Interviewer: What chemical problem does this site on the Vellamovirus head completion nuclease pose?

Designer: It mixes greasy side chains with charged groups and exposed backbone. A binder has to cover the greasy parts while leaving polar atoms a partner or access to water. Every structure and outcome discussed here is a computed prediction, not a measurement.

Interviewer: The target sequence is: MYFCDMNTSIVEWGSEEVIIPYRCPTDGRVHRYYPDFYIKVVSKSGMVSKYLIEVKPKKQTQAPNEKPKRKTASWRREVLTYAKNRAKWSAAEDFCEDRQMKFLILTEEHLGV

The starting binder, two helices joined by a loop, is: MSEDEEESREERELYRFLAELRLFIAEAFENNGLYEADDEEELIEMIREAVKEFRRFMERERQ

The two are predicted to dock like this:
């Protein structure tokens, strides 16, 4: 059964409505992470799936070079950014696991842009 | 253009793009209201198509 009658199979969504505490590696303190989206979708069989979505550049999902030729300021910033993102995303994965949700990171590559 | 200047411009362009992308995704969720997906891959495909449609709309508005 499909669209018009499937409005009882509600798609719920929110922007920055979920708040996840994480320990920021920069200062060792607990900070708040606001994932970009929450969405509830329905399968063709009627099963409900819940996703927590972060939109991020592919570069920032990849670990920086562990052995750079030079440890420039730019490289150090990449290392810190990646560490912060990893802490956020690890907390988000735990949050989702506890709640039978799925954490999904979307990049420009996924979205064809 | 220096390497540092190019990196800064590239970062600003990427940040602007991500802000637009988030807006496009939010518009897609708001306007469609009903998403049917059997798995993660289908969800990503639906979001991708909605983003493409909104980008085409925005490009027509600029021209």
């Amino acid at each position: 059964m499909y669209f018009c009658d499937m409005n009882t199979s509600i798609v719920e969504w929110g922007s920055e409505e979920v708040i996840i505490p994480y320990r920021c590696p920069t200062d060792g303190r607990v900070h708040r992470y606001y994932p970009d989206f929450y969405i509830k979708v329905v399968s063709k069989s009627g099963m409900v799936s819940k996703y927590l979505i972060e939109v991020k550049p592919k570069k920032q999902t990849q670990a920086p070079n562990e052995k750079p030729k030079r440890k420039t300021a730019s490289w150090r910033r990449e290392v810190l950014t990646y560490a912060k993102n990893r802490a956020k995303w690890s907390a988000a994965e735990d949050f989702c696991e506890d709640r039978q949700m799925k954490f999904l990171i979307l990049t420009e590559e996924h979205l064809g842009v | 253009m220096s390497e540092d200047e190019e990196e800064s411009r590239e970062e600003r362009e990427l940040y602007r793009f991500l802000a637009e992308l988030r807006l496009f995704i939010a518009e897609a969720f708001e306007n469609n209201g009903l998403y049917e997906a059997d798995d993660e891959e289908e969800l990503i495909e639906m979001i991708r198509e909605a983003v493409k449609e909104f980008r085409r709309f925005m490009e027509r508005e600029r021209q």

What happens when binder leucine 18 goes to phenylalanine, alanine 37 to glutamate and arginine 48 to phenylalanine?

Designer: Predicted affinity decreases. Originally, Leu18 in the first helix rests against target Pro57, Ala37 in the loop pairs its backbone with target Val42, and Arg48 in the second helix lies against target Leu111. The candidate has no reliable placement, so the cause is unclear.

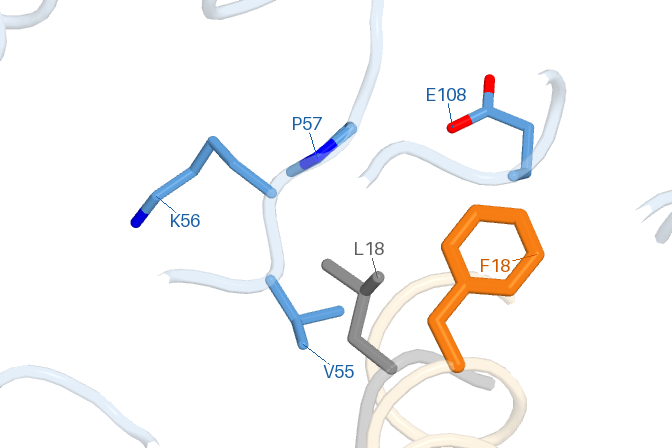
Leucine 18 to phenylalanine, overlaid on the earlier pose near target Pro57, with the old side chain gray, the new one orange and target residues blue. These views use one predicted model apiece and draw its polar contacts as dashes; some don't hold up in repeat predictions, and the text doesn't count them.

Interviewer: How about alanine 37 to threonine, aspartate 38 to tryptophan and isoleucine 44 to leucine?

Designer: This is expected to be a weaker binder. Tryptophan cannot keep the salt bridge from loop Asp38 to target Lys44, and leucine reshapes a second-helix contact with target Leu104, Leu106 and His110. Either might matter, but the pose is uncertain.

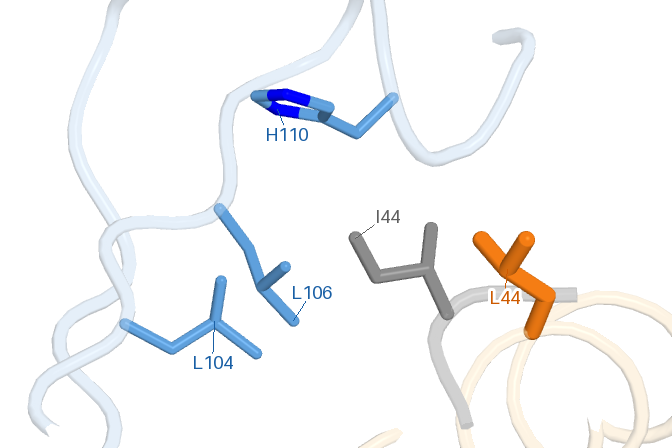
Isoleucine 44 to leucine, overlaid on the earlier pose beside target Leu104, Leu106 and His110.

Interviewer: And phenylalanine 29 to isoleucine, alanine 37 to histidine and isoleucine 44 to glutamine?

Designer: It is predicted to bind more weakly, again without a dependable pose. Phe29, on the first helix, covers target Trp13, Phe37 and Ile39. Isoleucine offers less surface there, while glutamine puts a polar amide beside the target's leucines.

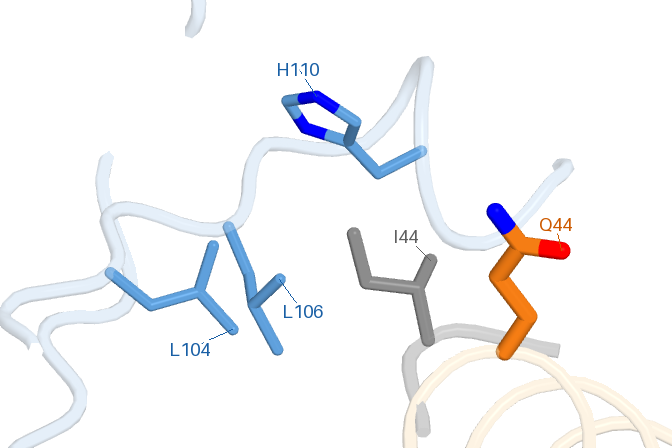
Isoleucine 44 to glutamine, overlaid on the earlier pose near target Leu104, Leu106 and His110.

Interviewer: What about leucine 18 to methionine, alanine 37 to valine and aspartate 38 to glutamate?

Designer: Predicted affinity increases, making this the best design so far. Flexible Met18 reaches target Val55 and Lys56 as well as Pro57. Val37 trades the Val42 pairing for a backbone hydrogen bond to target Ser9 and contact with Val41. Glu38 loses the salt bridge but meets target Ser43 and still bonds to the Lys44 backbone. Broader packing may explain the gain.

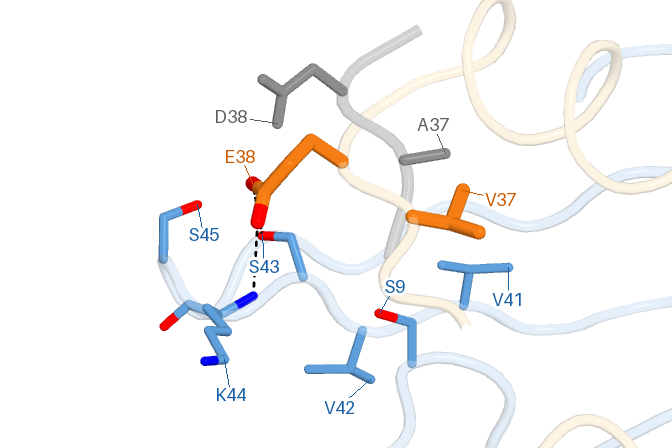
Alanine 37 to valine and aspartate 38 to glutamate, near target Ser9, Val41, Ser43 and Lys44.

Interviewer: Building on that, glutamate 7 to glycine, isoleucine 25 to methionine and arginine 55 to lysine?

Designer: The candidate is predicted to bind more weakly. In the first helix, Met25 keeps the contact with target Phe37, and position 7 still has no steady partner, though glycine can loosen a helix. In the second, Lys55 loses arginine's hydrogen bond to the target's Gly112 backbone.

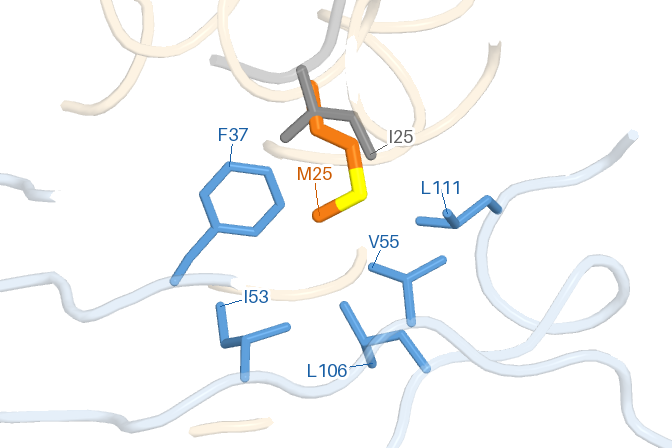
Isoleucine 25 to methionine, near target Phe37, Val55 and Leu111.

Interviewer: Asparagine 32 to arginine, glutamate 38 to glutamine and leucine 43 to valine?

Designer: Predicted affinity decreases sharply, and no trustworthy pose emerges. Asn32 only skims the target, but Leu43 in the second helix sits against target Ile39 and Tyr51. Shorter valine may leave a gap there.

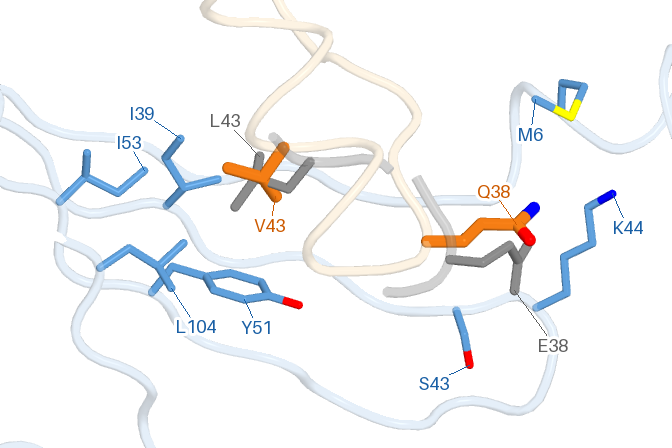
Leucine 43 to valine and glutamate 38 to glutamine, near target Ile39, Lys44 and Tyr51.

Interviewer: What do isoleucine 25 to valine, glutamate 30 to leucine and glycine 33 to asparagine do?

Designer: They give what is expected to be a much weaker binder. Valine offers target Phe37 less surface, Glu30 on the first helix had leaned on target Trp13, and replacing Gly33 could restrict the loop. With the placement unresolved, these are only possibilities.

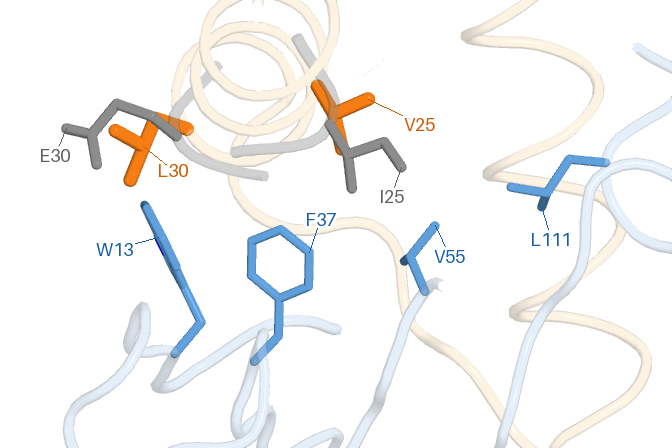
Isoleucine 25 to valine and glutamate 30 to leucine, overlaid on the earlier pose near target Trp13 and Phe37.

Interviewer: Take glutamate 7 to aspartate, glutamate 38 to leucine and arginine 55 to glutamate.

Designer: That candidate is predicted to bind more weakly. Leucine cannot make Glu38's side-chain hydrogen bond to the target's Lys44 backbone, and Glu55 loses the bond to target Gly112. Asp7 merely grazes target Ser74 and Arg77, probably too little to compensate.

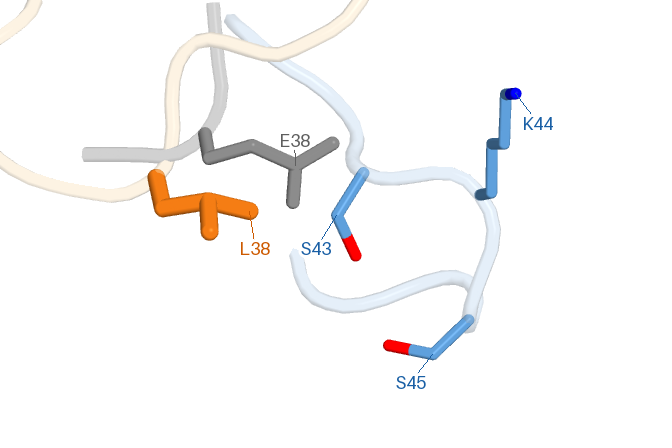
Glutamate 38 to leucine, beside target Ser43, Lys44 and Ser45.

Interviewer: And glutamate 7 to leucine, glutamate 30 to valine and glutamate 36 to glutamine?

Designer: Predicted affinity decreases greatly. Leu7 finds no steady partner, Val30 loses target Trp13, and neutral Gln36 in the loop still touches target Lys44 but forfeits the salt bridge. Binder Glu40 also loses its salt bridge to target Lys102, so the cost may be spread around.

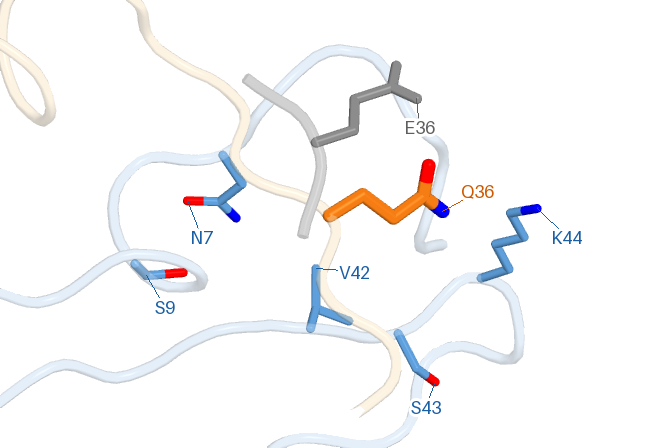
Glutamate 36 to glutamine, near target Val42, Ser43 and Lys44.

Interviewer: Glutamate 3 to aspartate, leucine 21 to methionine and leucine 43 to isoleucine?

Designer: Despite the conservative chemistry, it is expected to be a far weaker binder, with no settled pose. In the first helix, Glu3 has no steady contact and Leu21 only brushes target Val55 and Leu111. Isoleucine branches nearer the backbone than leucine and may fit target Ile39 and Tyr51 poorly.

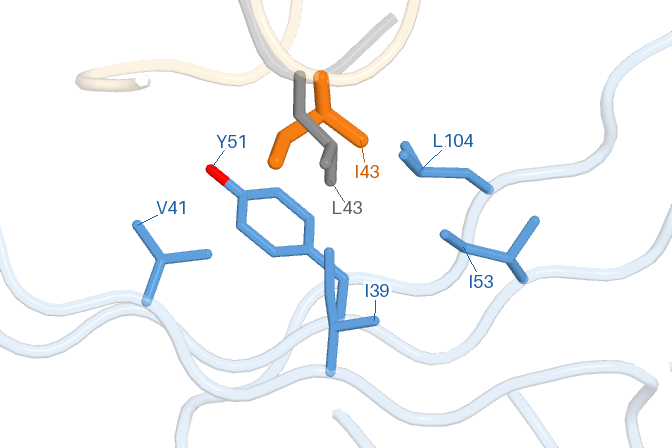
Leucine 43 to isoleucine, near target Ile39, Tyr51 and Ile53.

Interviewer: What of leucine 14 to threonine, tyrosine 35 to alanine and lysine 52 to glutamine?

Designer: This one is predicted to bind more tightly and becomes the best design so far. Thr14 keeps the first helix against target Pro57. Where Tyr35 hardly engaged, Ala35 takes over the loop's backbone bond to target Ser9. Lys52 had no steady partner, whereas Gln52's amide bonds from the second helix to the backbone of target Leu111 and Gly112. Binder Leu21 also settles against target Val55, Leu111 and Val113.

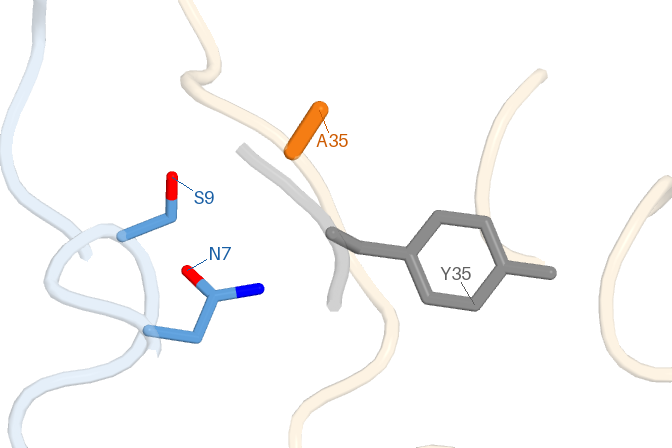
Tyrosine 35 to alanine, near target Asn7 and Ser9.

Interviewer: From there, methionine 18 to serine, asparagine 32 to arginine and glutamate 38 to glutamine?

Designer: Predicted affinity decreases steeply. Small, polar Ser18 scarcely reaches the target's Val55 to Pro57 stretch that methionine covered. Gln38 loses its hold on target Lys44, and Arg32 finds no partner. Both losses plausibly contribute.

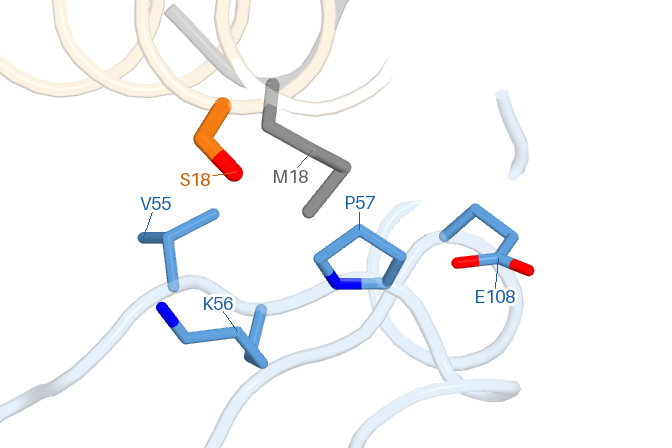
Methionine 18 to serine, beside target Val55, Lys56 and Pro57.

Interviewer: How do arginine 22 to alanine, alanine 26 to lysine and arginine 55 to glutamine fare?

Designer: The result is predicted to bind much more weakly and cannot be placed with confidence. Arg22, in the first helix, forms a salt bridge with target Asp36 and bonds to the Val55 backbone, which alanine's side chain cannot do. Lysine may also crowd target Trp13 and Phe37, where Ala26 fits.

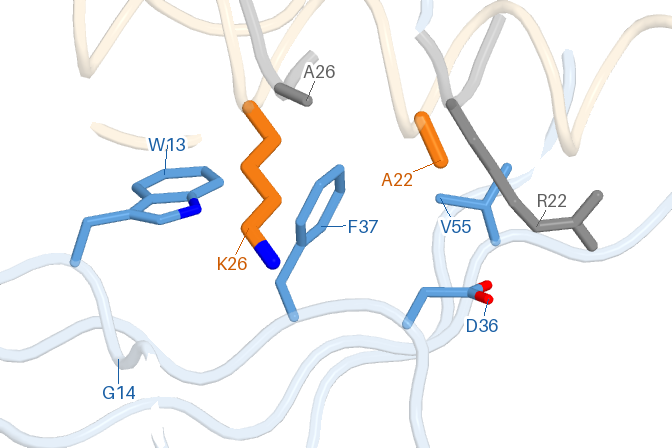
Arginine 22 to alanine and alanine 26 to lysine, near target Trp13, Asp36, Phe37 and Val55.

Interviewer: Glutamate 20 to arginine, glutamate 36 to valine and alanine 50 to glycine?

Designer: It is expected to be a stronger binder and is now the best design so far. Val36 touches target Lys44, as glutamate did, and helix positions 20 and 50 have no steady target contact before or after. Binder Arg48 gains a hydrogen bond to the target's His110 backbone, but the edited residues' own contacts don't explain the gain.

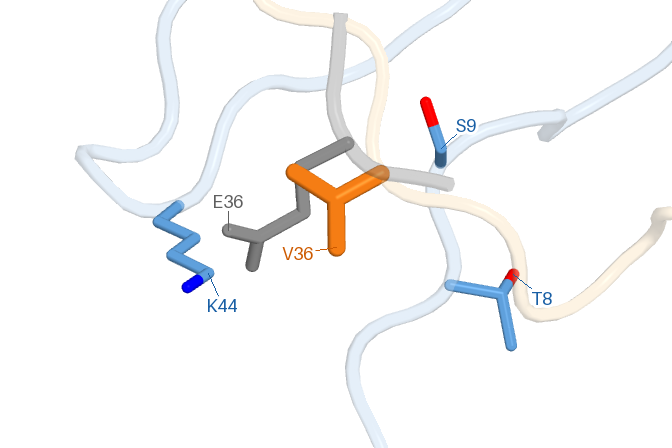
Glutamate 36 to valine, near target Thr8, Ser9 and Lys44.

Interviewer: Then threonine 14 to methionine, leucine 21 to aspartate and aspartate 39 to proline?

Designer: Predicted affinity decreases heavily, with no credible pose. Aspartate would put a charge among target Val55, Leu111 and Val113, where shedding water is costly. A larger residue by target Pro57 or a rigid proline in the loop could also contribute.

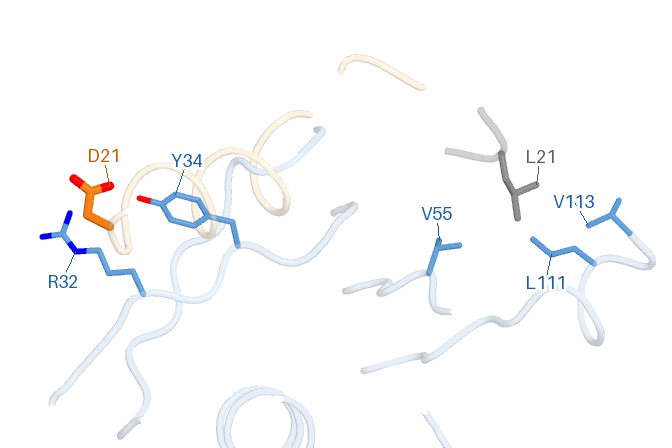
Leucine 21 to aspartate, overlaid on the earlier pose near target Val55, Leu111 and Val113.

Interviewer: And phenylalanine 17 to tyrosine, methionine 18 to tyrosine and valine 51 to alanine?

Designer: This candidate is predicted to bind more tightly, so it takes over as the best design so far. Tyr18 keeps methionine's coverage of target Val55, Lys56 and Pro57 and adds a hydrogen bond to Glu108. In the second helix, Ala51 meets target Leu111, where valine only skimmed Val113. These gains seem to outweigh looser contacts at binder positions 17 and 21.

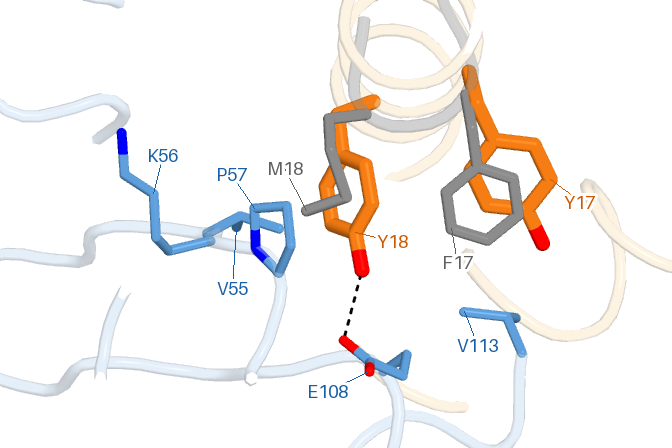
Methionine 18 to tyrosine and phenylalanine 17 to tyrosine, near target Pro57, Glu108 and Val113.

Interviewer: What about tyrosine 18 to methionine, leucine 21 to tyrosine and leucine 23 to methionine?

Designer: It is expected to be a much weaker binder. Met18 touches plenty of surface but loses the hydrogen bond to target Glu108. Tyr21 presses on target Leu111 and Val113, while position 23 in the same helix has no steady contact. Binder Glu3 and Glu11 lose salt bridges to target Arg70 and Arg77, suggesting the helix shifts.

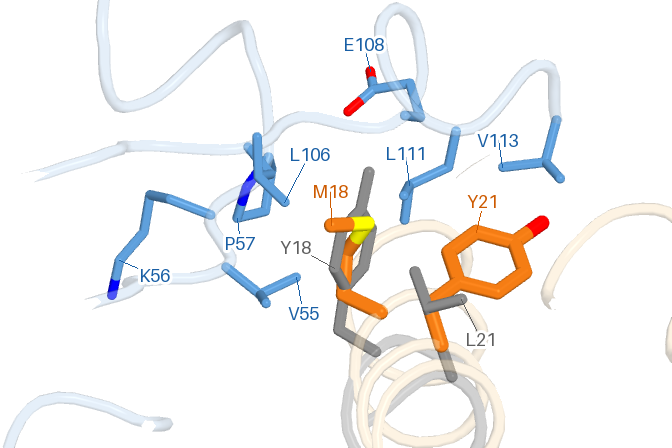
Tyrosine 18 to methionine and leucine 21 to tyrosine, near target Val55, Glu108, Leu111 and Val113.

Interviewer: And tyrosine 18 to methionine and leucine 21 to tyrosine with leucine 34 to valine?

Designer: Predicted affinity again decreases sharply. The Glu108 hydrogen bond disappears, and Val34 in the loop loses a faint contact with target Ile10. Tyr21 gains contact, but binder Ile47 and Ala51 come off target Leu111, perhaps displaced by its ring. The shared pair of edits is the likely cause, though neither is isolated.

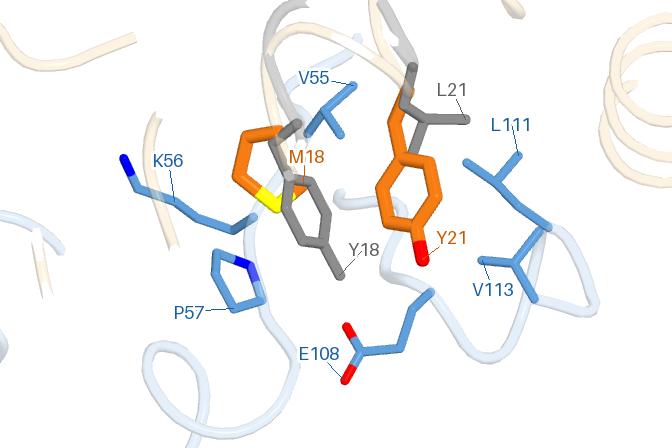
Tyrosine 18 to methionine and leucine 21 to tyrosine, beside target Pro57, Glu108 and Leu111.

Interviewer: Which design is best overall?

Designer: The one that introduces Tyr17, Tyr18 and Ala51. It has a confidently modelled interface and is predicted to bind far more tightly than the start. Its sequence is: MSEDEEESREERETYRYYARLRLFIAEAFENNGLAVVEDEEELIEMIREGAQEFRRFMERERQ

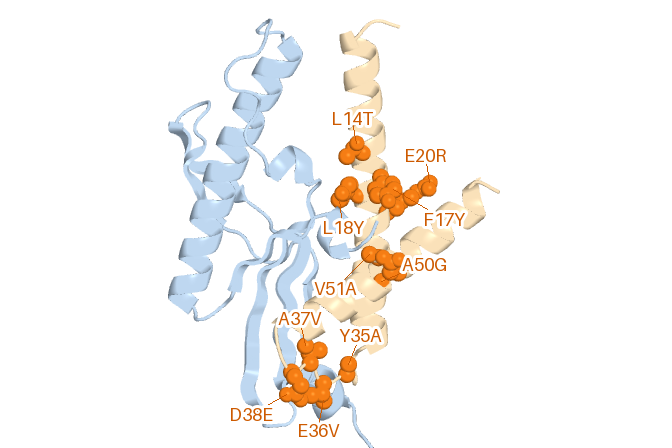
The final complex, with the target pale blue, the binder pale orange and side chains that differ from the start as orange spheres.

Interviewer: What does this target want from a binder?

Designer: The predictions favor a hydrophobic core: binder Ile25, Ala26 and Phe29 over the target's Trp13 and Phe37 patch, Leu43 against its Ile39 and Tyr51, and Ile44, Ile47 and Ala51 along its Leu106 and Leu111. Position 18 suits a large side chain that covers target Pro57 and can bond to Glu108.

Around that core, they favor Arg22 for target Asp36, valines at loop positions 36 and 37, acidic residues facing target Arg70, Arg77 and Lys102, and Glu38, Arg48 and Gln52 bonding to exposed target backbone. Because the edits come in groups, the warnings are inferences: avoid charge or extra bulk at 21, a tiny residue at 18, branching near the backbone at 43, and removing Arg22 or the acid at 38.